A binder to this GIY-YIG nuclease family protein from Dyadobacter sp. CY326 faces a chemically mixed site. Aromatic side chains on strands lie beside aliphatic and charged ones on helices, with backbone groups exposed among them. Covering such a surface displaces water, which is favorable over hydrocarbon but costly wherever a polar group is left without a partner.

The target sequence is: MSFVVYILFSDSLDKFYVGQTQNLDSRLRMHNGRRVNITAKGVPWKLFYTFECSDCSTAMQLESKLKKRGIKRHLQDLSLQ

The starting binder, a nanobody, is: DVQLVESGGGLVQPGGSLRLSCAASGDYSKFPFMGWYRQAPGKQRELVATINFQGFGLYADSVKGRFTISRDNAKNTVYLQMNSLRPEDTAVYYCNAARLRVDGGGLNYWGQGTLVTVSS

Structure prediction before any mutation:
């Protein structure tokens, strides 16, 4: 079983969106078809990065961390390691 | 393993331009991000720009609109076009190749750095 944590970016909102799915292509089409309320105003969304996770728990923990910290801050933190 | 070789730094007047290049060798398929960080004396290293494998660039607010990152995947090379340079852009610029891991950590490789000095 495979889970994908994905990071999207909206140029118009200048914002990232983090989510997870078992079917990235289908989910991205839903976002960009304005079928997802929280992201509808930011269409189009570009795929920035993905993580393949082997289990749901790992995917949920990663998704939560990225949402709380923010993508730019996460990258900056890792650069100082 | 990965090796990164920077070039293109130098001395330039305010308002001028420079183009940095960074060639990567080694395990190329494992570099979803390539980009540039900079470090001025007495400051922490900071993100300037990074570009993912699909060509989507992410920029620090301080350089947005002035710098452009691009990537040639066939040559394993990332470029940073720096326009409208200001004295505050003076720093050592480090090439970076990175991947983010599912455990929330990351794998980073760094070049030796190239000095950019913006001074009249």
């Amino acid at each position: 079983m495979s889970f994908v944590v994905y990071i999207l970016f909206s140029d118009s909102l200048d914002k990232f969106y983090v989510g997870q799915t078992q079917n990235l292509d289908s989910r991205l089409r839903m976002h960009n078809g304005r079928r997802v309320n929280i992201t509808a105003k930011g269409v189009p969304w570009k795929l920035f990065y993905t993580f393949e996770c082997s289990d749901c728990s790992t995917a949920m923990q990663l998704e939560s961390k990225l949402k709380k910290r923010g993508i730019k801050r996460h990258l900056q933190d890792l650069s100082l390691q | 393993d990965v090796q990164l070789v920077e070039s293109g730094g130098g001395l330039v007047q305010p308002g001028g331009s420079l183009r940095l290049s960074c060639a990567a060798s080694g395990d190329y398929s494992k570099f979803p991000f390539m980009g540039w960080y900079r470090q001025a004396p007495g400051k922490q290293r900071e993100l300037v720009a990074t570009i993912n494998f699909q060509g989507f660039g992410l920029y620090a607010d301080s350089v947005k609109g002035r710098f452009t990152i691009s990537r040639d995947n066939a040559k394993n090379t990332v470029y940073l076009q720096m326009n409208s340079l200001r004295p505050e852009d003076t720093a050592v610029y480090y090439c970076n190749a990175a991947r983010l891991r599912v455990d929330g950590g990351g794998l980073n490789y760094w070049g030796q750095g190239t000095l950019v000095t913006v001074s009249s």

All structures and binding outcomes described here are computed, and none has been measured. Residues are numbered sequentially along each chain, without an antibody numbering scheme. Each variant is made from the current lead and compared with it, beginning with the starting nanobody, which meets the target through its framework and all three binding loops, CDR1, CDR2 and CDR3.

The substitution G106K, in CDR3, scores below the starting design. The glycine only grazes target L78, and with lysine in its place the binder cannot be positioned reliably. A long, charged side chain may be hard to accommodate, or the loop may need the flexibility of glycine, but there are no dependable new contacts to settle the matter.

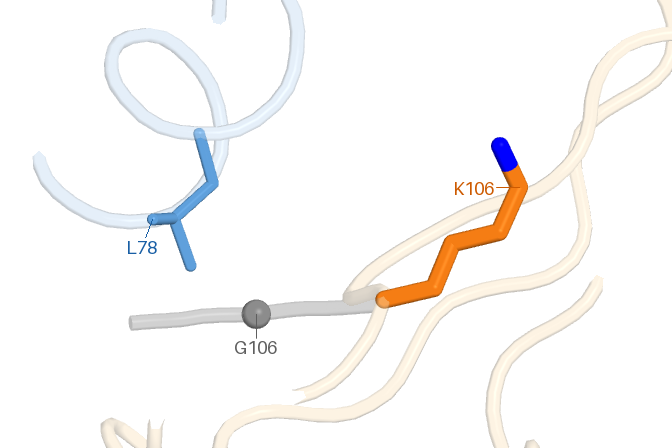
G106K is overlaid on the earlier design's pose near target L78, with the old side chain in gray, the new one in orange and the target in blue. Throughout, dashed lines are the polar contacts of just the one model drawn; a bond that most other predictions lack is treated as absent in the text.

With L58E in CDR2, the nanobody is far less likely to bind, by the model. The leucine lies against target F16, F48 and K72, whereas the glutamate variant has no trustworthy predicted arrangement. Although a nearby lysine might seem a good partner for an acid, the cost of burying a carboxylate beside aromatic rings probably outweighs any attraction.

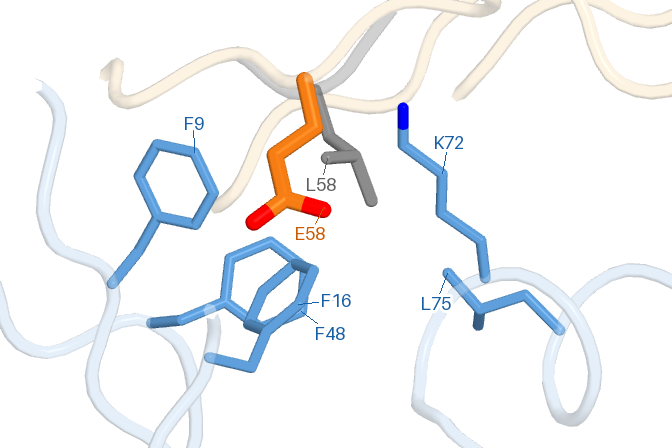
L58E is superimposed on the earlier pose, among target F9, F16, F48, K72 and L75.

L100P, in CDR3, scores above the starting design and becomes the current lead. The leucine touches target Y49, F51 and L75 and forms a backbone hydrogen bond to Y49. Proline stays against both rings and meets target L78, though the hydrogen bond is absent from this structure. Elsewhere, binder F33 picks up target L75, binder L47 reaches target K72 and binder L58 reaches target I71, while binder Q44 leaves target L80. Proline restricts the backbone, so it may hold the loop in a shape that helps the rest of the interface settle.

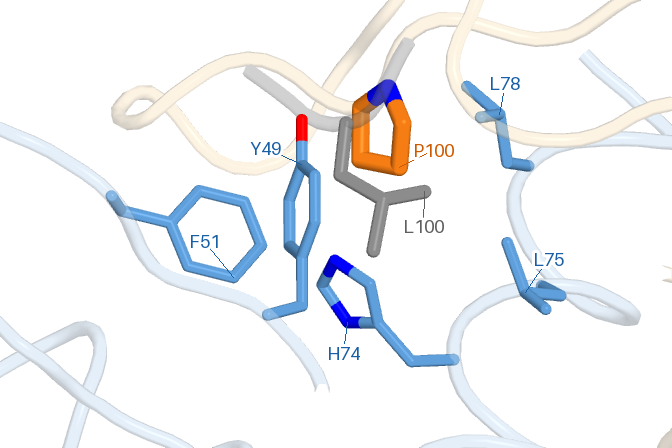
L100P is shown with target Y49, F51, H74, L75 and L78.

Adding N108H in CDR3 gives a variant that scores far below the current lead. The asparagine makes a hydrogen bond to the backbone of target L78. Histidine keeps that bond and adds contact with target L78 and S79. Farther away, binder V102 loses target T58, while binder Q44 regains target L80 and binder P100 bonds to target Y49. These mostly added contacts do not explain so large a drop.

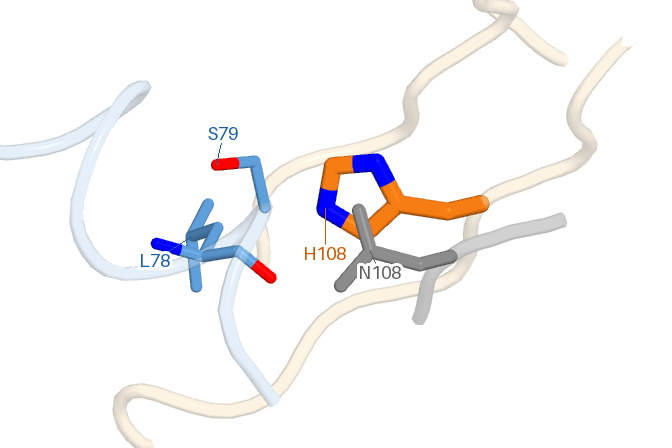
N108H appears beside target L78 and S79.

The CDR2 substitution Y59W scores about level with the current lead and is not kept. Both residues hydrogen-bond to target K72 through their backbone, which plausibly makes the identity of the ring unimportant. Some nonpolar contacts disappear elsewhere and some backbone hydrogen bonds appear, with no clear net effect.

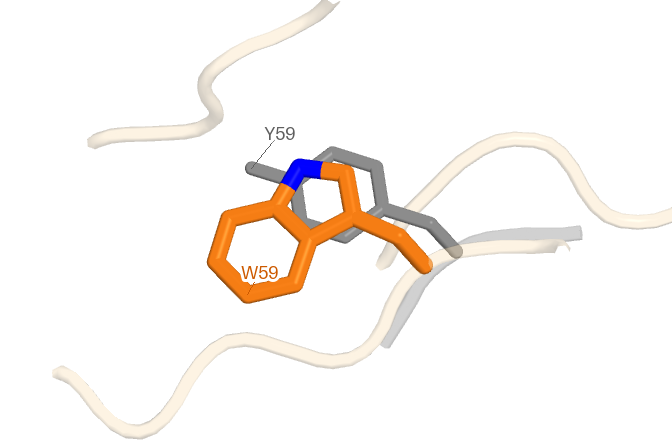
Y59W is shown with no target residue near enough to draw.

L58G makes binding far less likely, by the model. In the current lead, this leucine spans target F16, F48, I71 and K72, linking the strands to a helix. Glycine retains only a glancing contact with target F48. Since no charge is introduced, the result suggests that the nonpolar bulk of leucine is valuable in itself, although a looser backbone could also contribute.

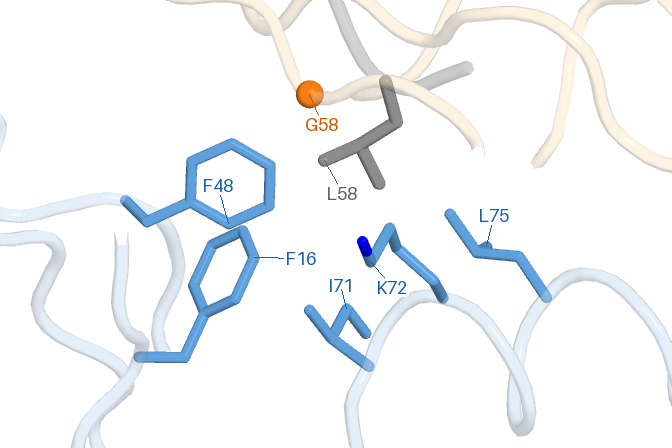
L58G is shown among target F16, F48, I71, K72 and L75.

In CDR1, F33H scores far below the current lead. The phenylalanine rests on target F48, Y49 and L75. Of these, histidine keeps only Y49, and it forms hydrogen bonds with target T50, including its backbone. The whole binder shifts, gaining some contacts but separating binder P32 from target Y49 and binder P100 from target L78. The new polar bonds apparently cannot repay the loss of hydrophobic packing.

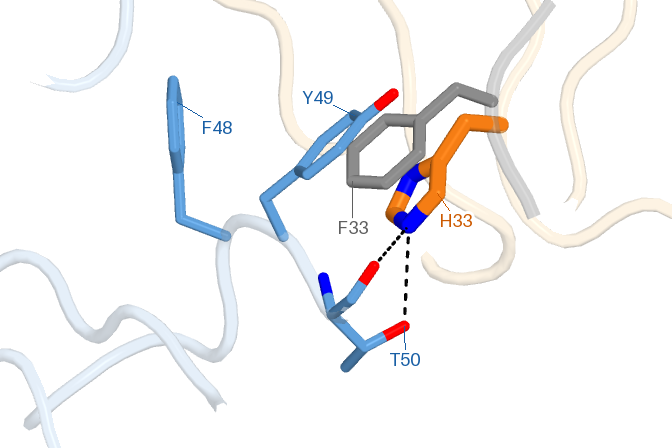
F33H is shown with target F48, Y49 and T50, with the old binder overlaid on the new pose.

A variant carrying F56Y in CDR2 is about as likely to bind as the current lead, by the model. Phenylalanine contacts target F9, K46 and F48; tyrosine keeps F9 and F48 and exchanges K46 for target F16. The added hydroxyl seems to be tolerated without offering an advantage, and the substitution is set aside.

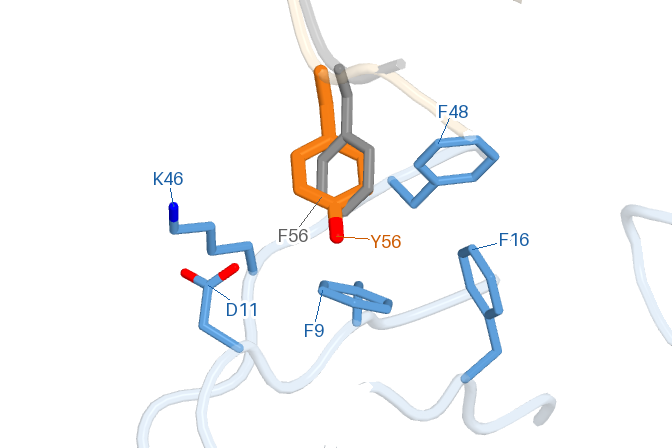
F56Y is drawn with target F9, D11, F16, K46 and F48.

L58Y scores far below the current lead. Tyrosine keeps the leucine's contact with target F16, but meets target F9 and L75 in place of F48, I71 and K72. Neighboring contacts rearrange as well: binder L47 and Y59 both lose their hold on target K72, and binder F33 leaves target L75. The likely inference is that this space selects for shape as well as hydrophobicity, and a large, flat ring fits only by disturbing its surroundings.

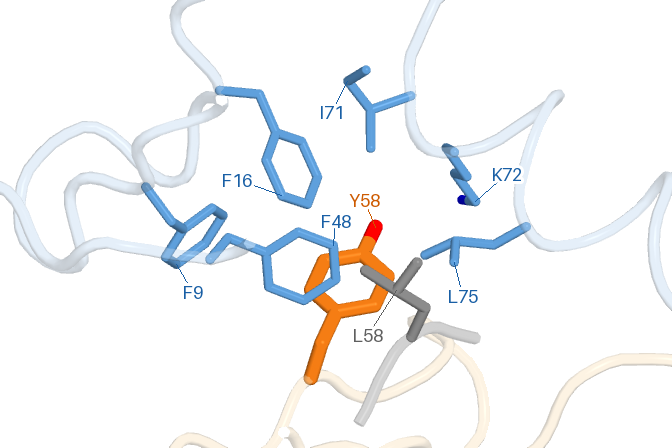
L58Y appears among target F9, F16, F48, I71, K72 and L75.

With F56I, the nanobody is more likely to bind, by the model, and F56I+L100P becomes the current lead. Isoleucine touches the same target residues as phenylalanine: F9, K46 and F48. Around it, binder N52 comes to rest on target F48 and binder P100 gains a backbone hydrogen bond to target Y49, while binder V102 loses target T58. A smaller, branched side chain may let CDR2 sit more snugly against the strands while covering the same patch.

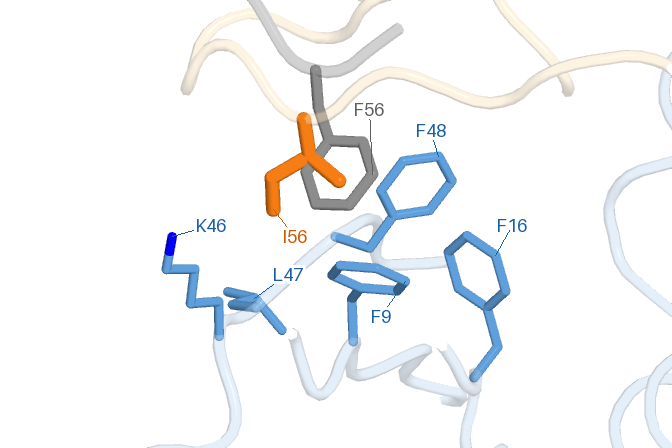
F56I is shown against target F9, F16, K46, L47 and F48.

N108H, made on this new background, again scores far below the current lead. This time histidine loses the asparagine's hydrogen bond to the backbone of target L78 and simply lies against target S79. Binder F33 and Y37 also lose their interactions with target L75. Because histidine fares poorly both with and without the bond to L78, that bond cannot be the whole explanation; the size or shape of the ring may be at fault.

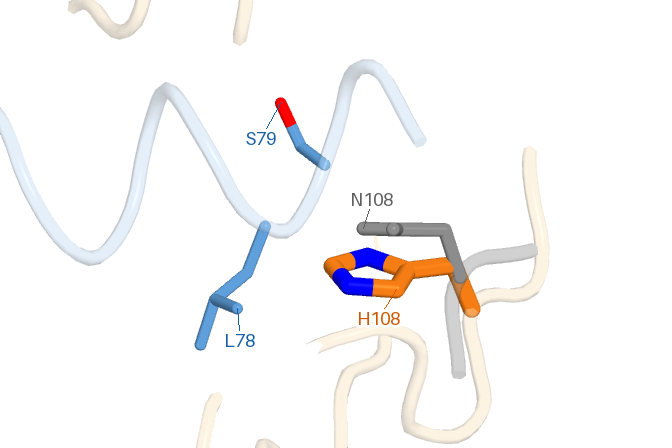
N108H is drawn next to target L78 and S79.

Y59F leaves the score essentially unchanged and is not carried forward. The backbone hydrogen bond to target K72 survives removal of the hydroxyl. Together with the tryptophan variant, this suggests that the main chain does the work at binder position 59, at least when the side chain is aromatic.

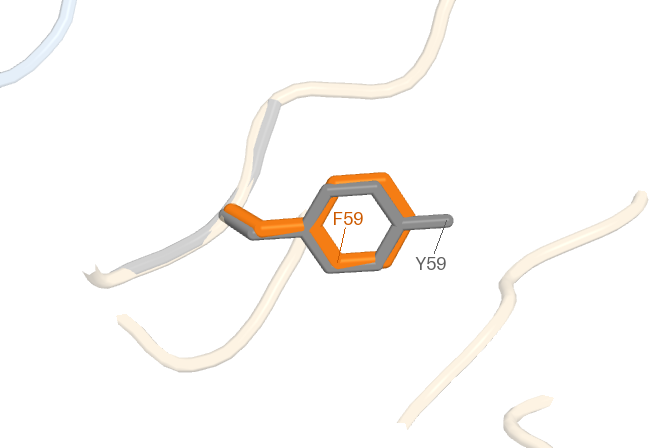
Y59F appears alone, as no target residue lies close enough to be drawn.

The substitution F33L scores above F56I+L100P, making F33L+F56I+L100P the current lead. Leucine preserves the phenylalanine's contacts with target F48, Y49 and L75. Binder N52 gains a hydrogen bond to the backbone of target L47, and binder I56 reaches target F16, although hydrogen bonds from binder R45 to target Q76 and from binder N108 to target L78 are lost. Set beside the histidine result, this implies that position 33 needs a nonpolar side chain but not an aromatic one. The more compact leucine may also ease the approach of CDR2.

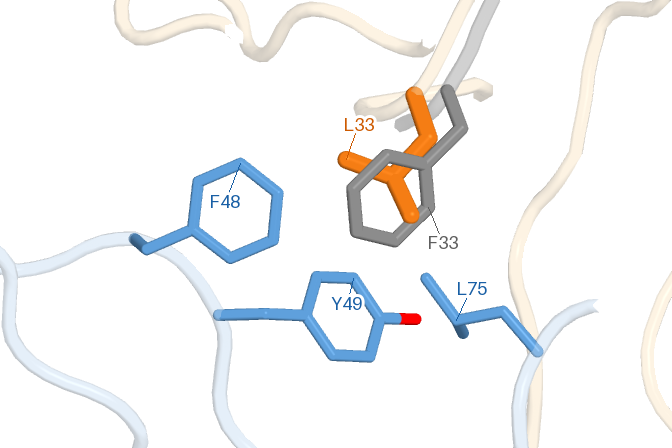
F33L is shown with target F48, Y49 and L75.

By the model, R101G in CDR3 makes binding neither clearly more nor less likely, so the arginine stays. Both residues merely brush target F51 and L78. Removing a large, charged side chain probably matters little here because it takes almost no part in the interface.

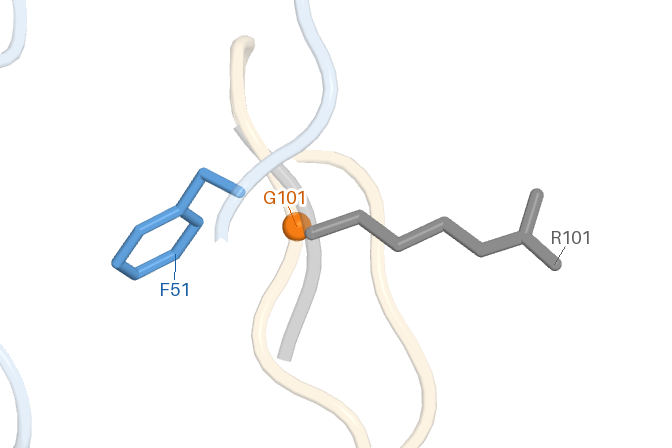
R101G is drawn near target F51.

At the next position in the loop, V102P scores on a par with the current lead and is not adopted. Valine contacts target C53 and L62, whereas proline contacts target F51 and C53. One small nonpolar residue seems to serve as well as the other, and the benefit of proline at position 100 does not recur here.

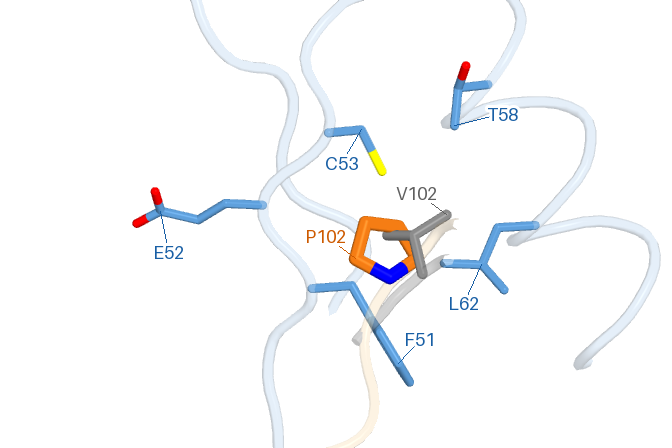
V102P appears with target F51, E52, C53, T58 and L62.

D103N, also in CDR3, scores about the same as the current lead, which stands. The aspartate has no consistent partner on the target, and asparagine only skims target Q81. The negative charge therefore appears to contribute little in either direction.

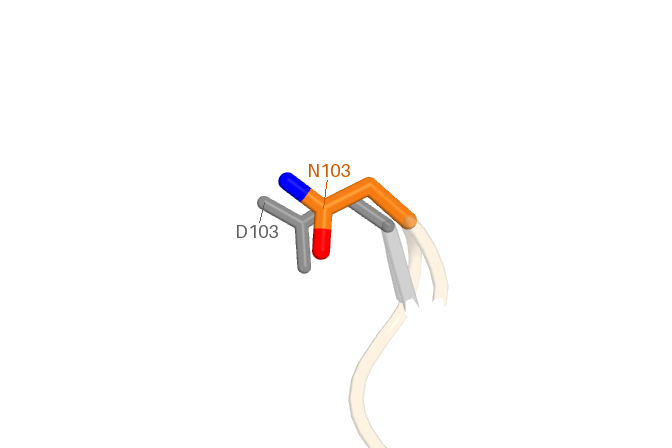
D103N is shown without target residues, none being close enough to include.

The I56Q variant is roughly as likely to bind as the current lead, by the model, and isoleucine is retained. Isoleucine now covers target F9, F16, K46 and F48. Glutamine still lies against F9 and F48 and forms a hydrogen bond to K46. Elsewhere, binder R45 recovers its bond to target Q76, but binder K64 comes close to the like charge of target K72. Position 56 plausibly sits at the rim of the hydrophobic patch, where methylene groups can cover the rings while a polar tip finds a partner.

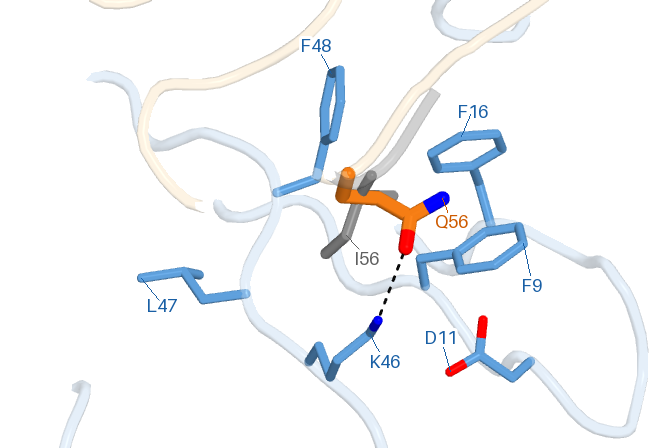
I56Q is drawn with target F9, D11, F16, K46, L47 and F48.

L58I scores close to the current lead and does not replace it. Isoleucine keeps target F16 and F48 and adds target F9, while giving up the leucine's contacts with target I71 and K72. Unlike glutamate, glycine and tyrosine, it preserves both the volume and the aliphatic character of leucine, which probably explains why it is tolerated.

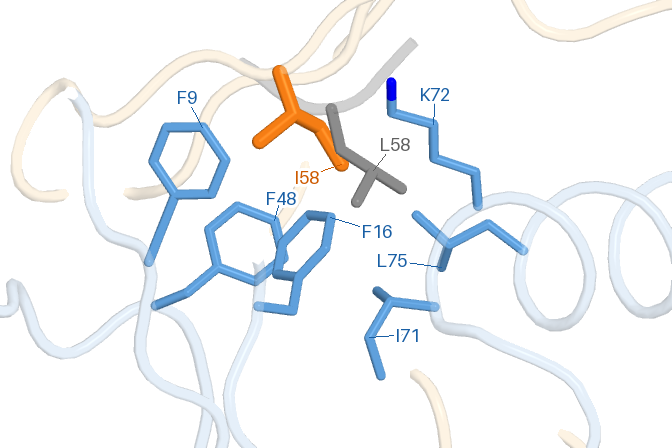
L58I is shown among target F9, F16, F48, I71, K72 and L75.

With N52A in CDR2, the design scores below the current lead. The asparagine rests on target F48 and hydrogen-bonds to the backbone of target L47 and F48. Alanine keeps the nonpolar contact but has no amide with which to make those bonds. The drop is consistent with leaving backbone groups on the target strand without a partner.

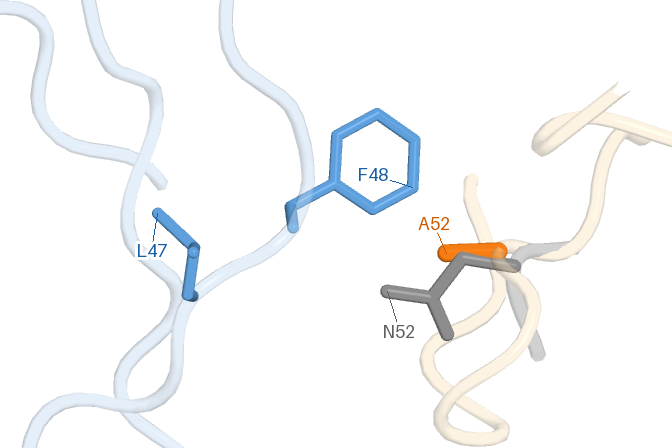
N52A appears beside target L47 and F48.

The best design overall is F33L+F56I+L100P, which scores far above the starting nanobody and has a confidently predicted interface.

Its sequence is: DVQLVESGGGLVQPGGSLRLSCAASGDYSKFPLMGWYRQAPGKQRELVATINFQGIGLYADSVKGRFTISRDNAKNTVYLQMNSLRPEDTAVYYCNAARPRVDGGGLNYWGQGTLVTVSS

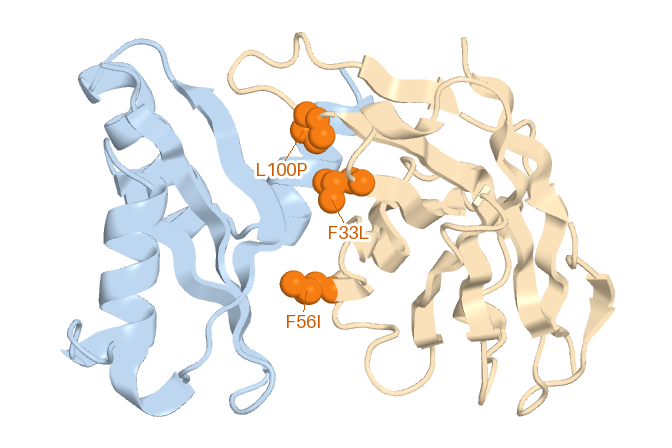
The whole final complex is shown with the target in pale blue, the binder in pale orange and the side chains that differ from the start as orange spheres.

Against this target, the predictions favor compact nonpolar side chains over the aromatic residues of the strands and the adjoining helix. Binder position 58, on target F16 and F48, is demanding: it prefers leucine or isoleucine, and fares far worse with glutamate, glycine or tyrosine. Position 33, on target F48, Y49 and L75, favors leucine over phenylalanine and strongly disfavors histidine. Position 56, on target F9 and F48, favors isoleucine over phenylalanine but also accepts glutamine. Position 100 favors proline over leucine against target Y49 and F51.

Around this core, the predictions favor keeping asparagine at binder position 52, where it pairs with the target backbone, and avoiding histidine at 108 and lysine at 106. The substitutions tried at binder positions 59 and 101 to 103 make little difference. Framework salt bridges from binder D61 to target K72 and from binder K64 to target D14 are present in both the starting and final designs, as is framework packing on target S79 and L80, though no variant tests them directly. The binder expected to do best covers the hydrophobic surface without crowding it and supplies hydrogen bonds to the backbone alongside.